# Nanobody recognition of an XdhC/CoxF maturation factor

The target is a xanthine and CO dehydrogenase maturation factor of the XdhC/CoxF family, from Paracoccaceae. The sequence studied may be one domain of the protein.

Target sequence: MVVFGEGPEADGFAMLAAAAGYPVARPDRARPEEIDPRSAVVLFFHDHERELDILTAALDSDAFWIGAQGSRTAHARRCEGLQDRGVAKPAIDRVRGPIGLIPGTRDPRVLSISVLAEIIEAAR

Starting nanobody (VHH): QVQLQESGGGLVQPGGSLRLSCAASGSIYILLRVGWYRQTPGNQRELVATIFITGRLDYADSLKGRFTISRENAENTVYLQMNSLKPEDTAIYYCKYRVHIGRGDAEDYWGQGTQVTVSS

Computed backbone of the complex, before any changes:
């Protein structure tokens, strides 16, 4: 798991994934060459510019799953931002959002379980 | 299984142009990127150009400006436009698709190669 972001959502997810036995990395930027095909990339950001930089780089990687926390409205804005940066639509369509199998949760613990389950399902 | 069909090679005079095509068939879950490579006898394949699913383009430094990679979205086909061809561009040109077929891992699929010959 490659986790980006700060705060209780990012920390909680990283701790849960590590406790479940997954390798977890929390780099300061996305380096596509360092993200292997068995990696999921998860963003828990509120800063749109940093988020778009990371997404653009992650979309150049081999990751099998790329997702970012946010409402449907935030996701639509995110996709527009990627389009404005010249990212092709097939790549934009790879970005998962809203993330997690349990919709509409505000509880960071439920969010962490919900997102991890979605990633595990995608890897099977 | 992904299958690749290359075409467009042939004999051309120095200064001429060719356009190579690489069409993919089969089931692709996620296309990551497509590259063109070339190989001369006794040497390893060298990267010529890459197009990423994001639309990002990457070229070998020595070939930048003469060669252009592009993708036709609707047909899953990638092109290599080669201009101002020189005898040293003579090689077998291969396309490679890097894809997720399904669960978890990425795979590389290679075309059979197409010969490009530049001579007077």
């Amino acid at each position: 798991m490659v986790v980006f972001g700060e705060g209780p959502e990012a920390d909680g997810f990283a701790m849960l994934a590590a406790a479940a036995g997954y390798p977890v990395a929390r780099p300061d930027r996305a380096r596509p060459e360092e993200i292997d095909p068995r990696s999921a990339v998860v963003l828990f950001f509120h800063d749109h510019e940093r988020e778009l930089d990371i997404l653009t780089a992650a979309l150049d990687s081999d990751a099998f799953w790329i997702g970012a926390q946010g409402s449907r409205t935030a996701h639509a804005r995110r996709c527009e931002g990627l389009q404005d940066r010249g990212v092709a639509k097939p790549a934009i369509d790879r970005v998962r959002g809203p993330i997690g199998l349990i919709p509409g949760t505000r509880d960071p613990r439920v969010l962490s379980i919900s997102v991890l389950a979605e990633i595990i399902e995608a890897a099977r | 299984q992904v299958q690749l069909q290359e075409s467009g090679g042939g004999l051309v005079q120095p200064g001429g142009s060719l356009r190579l095509s690489c069409a993919a068939s089969g089931s692709i879950y996620i296309l990551l990127r497509v590259g063109w490579y070339r190989q001369t006898p006794g040497n390893q394949r060298e990267l010529v150009a890459t197009i990423f699913i994001t639309g990002r383009l990457d070229y070998a430094d020595s070939l930048k400006g003469r060669f252009t990679i592009s993708r036709e979205n609707a047909e899953n086909t990638v092109y290599l436009q080669m201009n101002s061809l020189k005898p040293e561009d003579t090689a077998i040109y291969y396309c490679k698709y890097r894809v997720h077929i399904g669960r978890g891992d990425a795979e590389d699929y290679w075309g059979q190669g197409t010969q490009v010959t530049v001579s007077s």

The site combines helical target residues, including L59, D60, P90, A91 and R94, with loop residues such as P37, R38, D62, F64 and R124. Numbering is sequential along each chain and follows no antibody scheme.

All structures and outcomes here come from computation, not measurement. Mutations are always in the nanobody, and each design is built on and compared with the best one so far, called the reference.

## 1. L32K/T54D/R56K

Introduced into the starting nanobody, L32K/T54D/R56K produces a large loss in predicted binding. In the reference, binder L32 lies against target D62, while binder T54 hydrogen-bonds to target D60 and binder R56 forms a salt bridge with it. The variant cannot be placed reliably. A new carboxylate beside D60 may be repelled, though the three mutations cannot be separated.

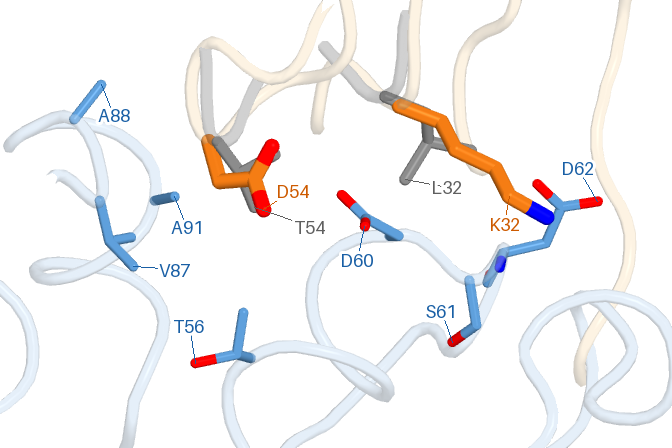
T54D and L32K near target D60, D62 and V87, overlaid on the earlier pose, with old side chains gray, new ones orange and target residues blue. Here and below, any dashes link polar atoms that lie close in one sampled model; the discussion ignores those that don't recur across predictions.

## 2. H100R

Once H100R is in the sequence, predicted affinity is higher. Binder H100, in CDR3, touches target P37 and F64 and hydrogen-bonds to the backbone of D62. Arginine gives up P37 but keeps the other two contacts, and binder T54 gains a backbone hydrogen bond to target D60. A long, positive hydrogen-bond donor plausibly suits this acidic region. The design becomes the reference.

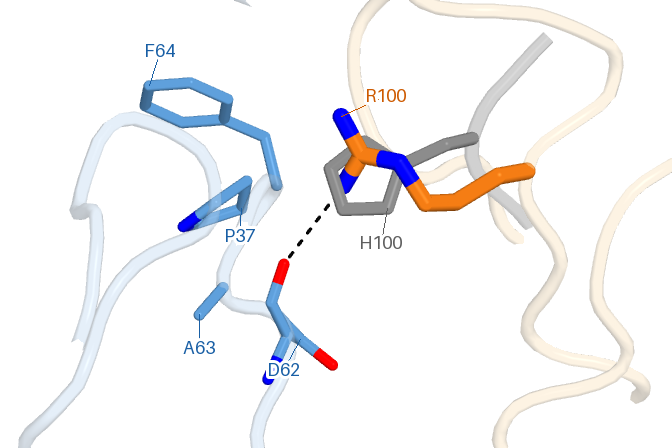
H100R with target P37, D62, A63 and F64.

## 3. R33L/R98K/R100N

In the model, the R33L/R98K/R100N variant looks like a far worse binder than the reference. Binder R33 and R98 both form salt bridges with target D62, and R100 bonds to its backbone. No dependable arrangement emerges for the variant, which loses two positive charges and shortens the third. The likely cause is the dismantling of this arginine cluster.

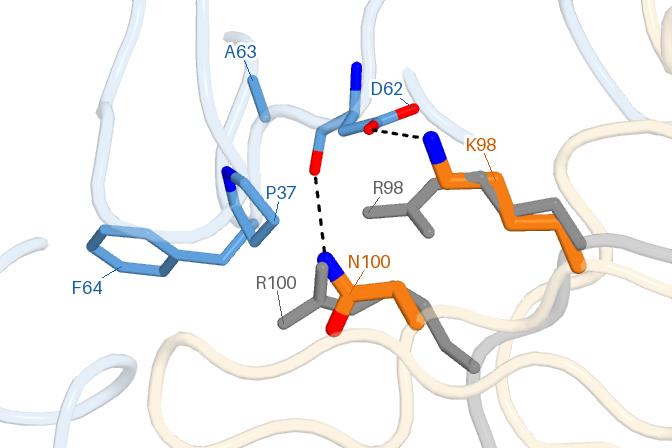
R100N and R98K with target P37, D62 and F64.

## 4. R103N

With R103N, the modelled complex stays about as strong as before. Binder R103 only grazes target E121, A122 and R124, and asparagine grazes R124 alone, so little seems to be at stake. A salt bridge from binder D105 to target R38 forms without net benefit, and the mutation is not kept.

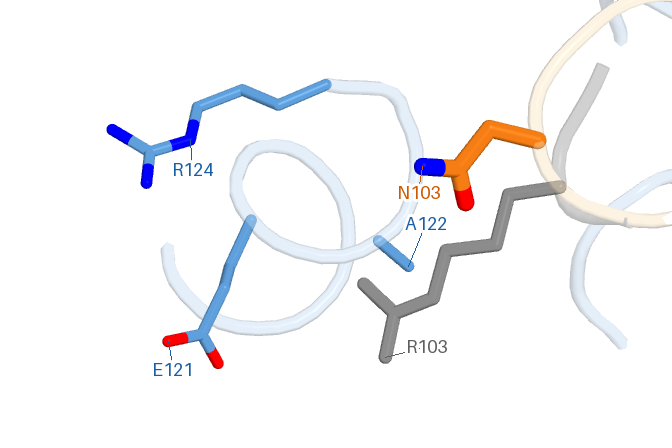
R103N with target E121, A122 and R124.

## 5. L32I/I53T/G55R

Introduced into the reference, L32I/I53T/G55R produces a large loss in computed binding. Binder L32 meets target D62, I53 rests on the helical patch of target P90, A91 and R94, and G55 skims target A88. The variant's position is uncertain. Threonine offers the patch less nonpolar surface, and arginine may crowd a turn suited to glycine, but neither effect is isolated.

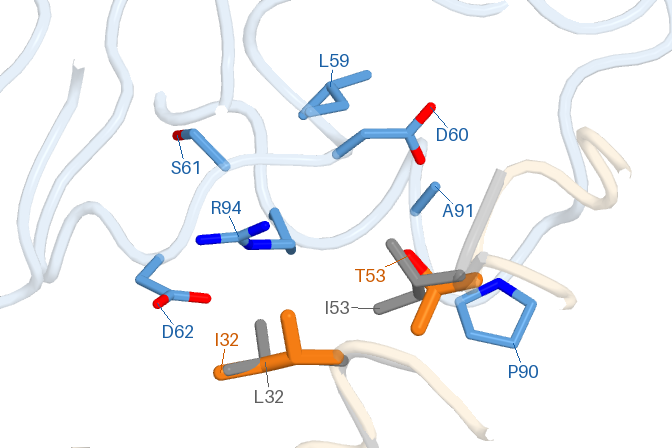
I53T and L32I near target D62, P90, A91 and R94, overlaid on the earlier pose.

## 6. Y29L/G104L/A106V

With Y29L/G104L/A106V in the sequence, affinity is expected to be higher. Binder G104 has no stable contact, whereas leucine reaches target R38, F64 and A123. Valine at 106 keeps alanine's contact with target P37, and position 29 makes no lasting contact either way. Binder R100 also gains a hydrogen bond to the backbone of target A63. The added nonpolar packing is a plausible explanation, although the gain belongs to the set, and all three mutations are carried forward.

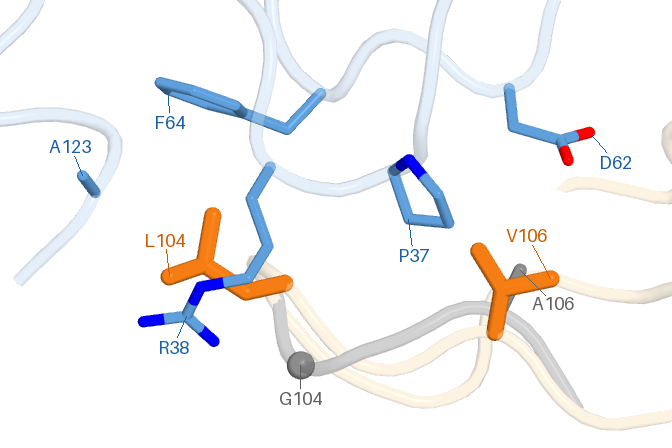
G104L and A106V with target P37, R38, F64 and A123.

## 7. I30L/L31I/R103P

The I30L/L31I/R103P variant is predicted to be a better binder than the reference. Binder L30 settles against target R94, which isoleucine only brushes, while position 31 remains without a consistent partner. In this reference, binder R103 hydrogen-bonds to the backbone of target E121 and R124. Proline loses those bonds but stays against R124. Closer packing at 30 or a stiffer CDR3 may outweigh the loss, and all three mutations enter the reference.

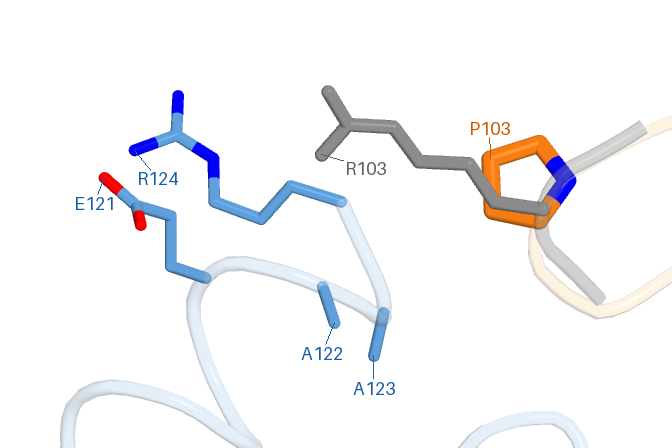
R103P with target E121, A122, A123 and R124.

## 8. I53T/T54R/R98K

Owing to I53T/T54R/R98K, the modelled complex weakens greatly. At binder position 53, threonine keeps target P90 and A91 but loses R94. Binder R54 gains a salt bridge with target D60 and contacts with T56, and it retains the backbone bond to A88. However, it forfeits threonine's fit against L59, V87 and A91 and its hydrogen bonds to D60. Binder K98 still pairs with target D62, with less packing. The extra salt bridge apparently cannot repay these combined losses.

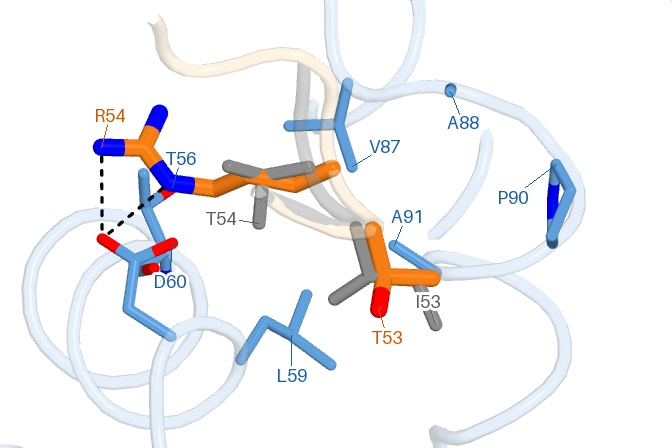
T54R and I53T with target T56, L59, D60, V87 and A91.

## 9. F52K/I53V/P103V

Introduced into the reference, F52K/I53V/P103V produces a loss in predicted binding. Binder K52 touches target D60, as phenylalanine does, but forms no salt bridge. The shorter V53 misses target R94, and V103 exchanges packing against target R124 for glancing contacts. Binder T54 also loses its backbone bond to D60, and L104 its contact with target A123. Several small losses probably add up.

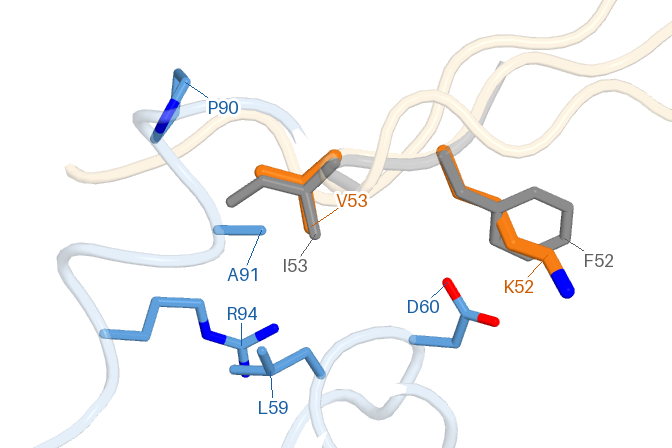
I53V and F52K with target D60, P90, A91 and R94.

## 10. R100E

Once R100E is in the sequence, computed affinity is lower. Binder R100 bonds to the backbone of target D62 and A63 and lies against F64, whereas glutamate holds no stable contact. It cannot donate hydrogen bonds to backbone carbonyls and brings negative charge toward D62. A need for a donor would fit the contacts of both histidine and arginine here.

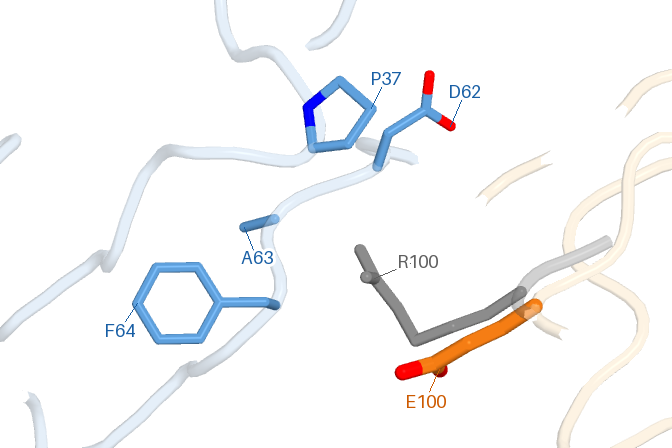
R100E with target D62, A63 and F64.

## 11. T54F/P103E/V106Y

The T54F/P103E/V106Y variant looks, by prediction, like a far worse binder than the reference. Binder T54 nestles among target L59, D60, V87 and A91, while P103 and V106 meet target R124 and P37. The variant has no trustworthy placement. Phenylalanine lacks threonine's hydroxyl and may be too bulky, though the other two mutations could also contribute.

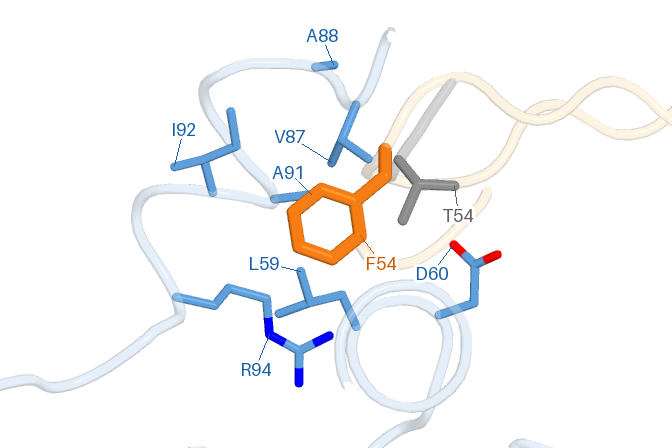
T54F near target L59, D60, V87 and A91, overlaid on the earlier pose.

## 12. T54K/R56M/R98Q

Owing to T54K/R56M/R98Q, the complex is predicted to weaken sharply, and its geometry becomes uncertain. Neutral methionine and glutamine cannot reproduce the salt bridges from binder R56 and R98 to target D60 and D62. Lysine at 54 supplies a charge but probably fits threonine's small niche poorly.

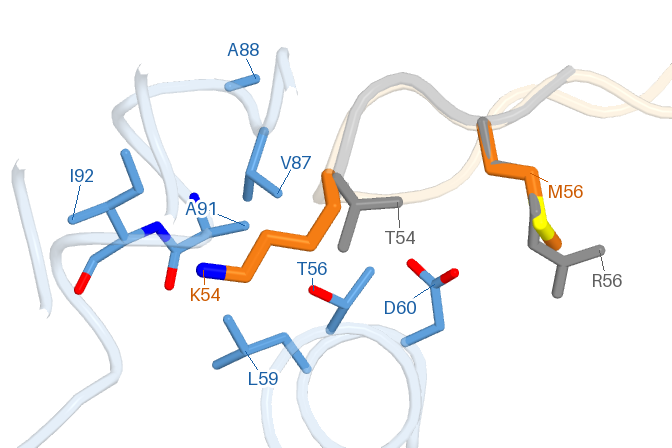
T54K and R56M near target L59, D60 and V87, overlaid on the earlier pose.

## 13. R33G/G55V/R98Q

Introduced into the reference, R33G/G55V/R98Q produces a large loss in expected binding. Both binder arginines that form salt bridges with target D62 are removed, and a branched side chain replaces binder G55 beside target A88. The model finds no convincing way to seat the variant. Loss of charge pairing is a likely cause, perhaps compounded by strain in the CDR2 turn.

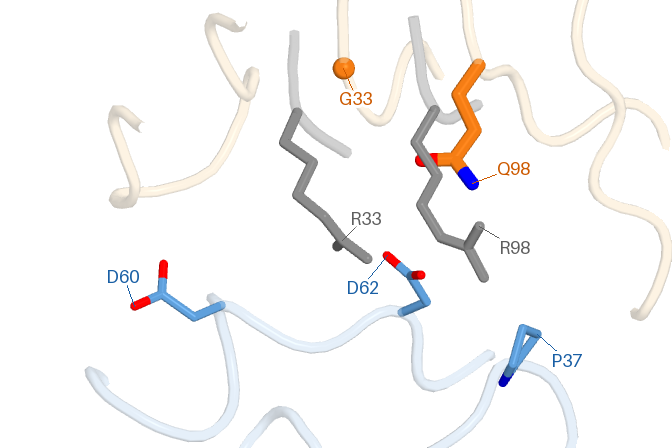
R98Q and R33G with target P37, D60 and D62.

## 14. F52R/I53W/P103M

With F52R/I53W/P103M in the sequence, predicted affinity is much lower. In the reference, binder F52 covers target D60, I53 fits against target P90, A91 and R94, and P103 adjoins target R124. The variant's contacts cannot be assigned with confidence. Tryptophan may be too large for the helical patch, but the other two mutations cannot be excluded.

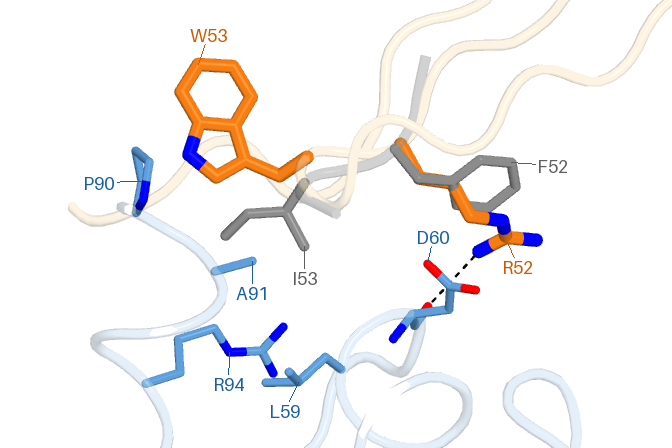
I53W and F52R with target D60, P90, A91 and R94.

## 15. L30D

The L30D variant is modelled as a worse binder than the reference. Binder L30 rests against target R94. Aspartate might seem a natural partner for arginine, yet it makes no lasting contact, and binder T54 loses its backbone bond to target D60. This position appears to benefit from nonpolar packing, which the short carboxylate cannot supply.

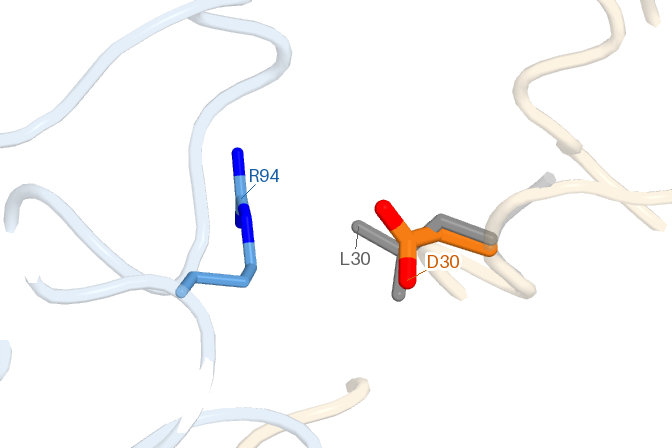
L30D with target R94.

## What the target favors

The best design overall is design 7, which carries Y29L/I30L/L31I/H100R/R103P/G104L/A106V. Its interface is modelled with confidence, and it is predicted to bind far better than the starting nanobody.

Final sequence: QVQLQESGGGLVQPGGSLRLSCAASGSILLILRVGWYRQTPGNQRELVATIFITGRLDYADSLKGRFTISRENAENTVYLQMNSLKPEDTAIYYCKYRVRIGPLDVEDYWGQGTQVTVSS

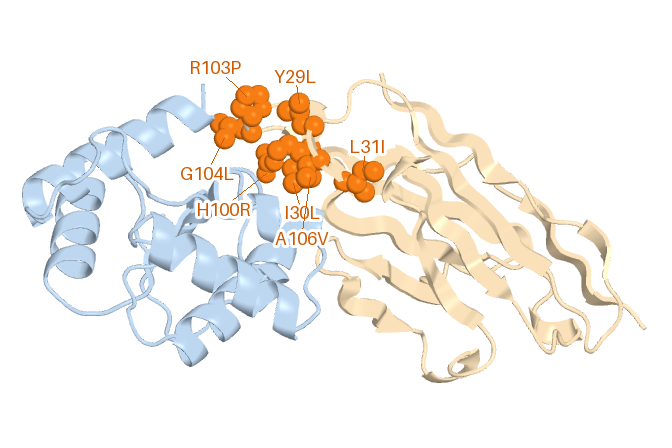
The final complex, with the target pale blue, the nanobody pale orange and side chains that differ from the start as orange spheres.

The predictions favor positive charge around two target aspartates: binder R33 and R98 for D62, and R56 for D60. At binder position 100, arginine is preferred to histidine and glutamate, probably because it bonds to the target loop's backbone while lying against F64.

In CDR2, they favor the small, hydroxyl-bearing T54, flanked by F52, I53 and G55. Every design that replaces I53 or T54 fares worse, although each also carries other mutations. Around this core, nonpolar side chains are favored: binder L30 against target R94, L32 against D62, L104 against R38, F64 and A123, and V106 against P37. Position 103 accepts arginine, asparagine or proline in the settings tested.

The predictions argue against acidic residues at binder positions 30 and 100, against removing the salt-bridging arginines, and against bulky or charged replacements for T54. An opposite charge nearby does not appear to be enough reason to give up a side chain that already fits.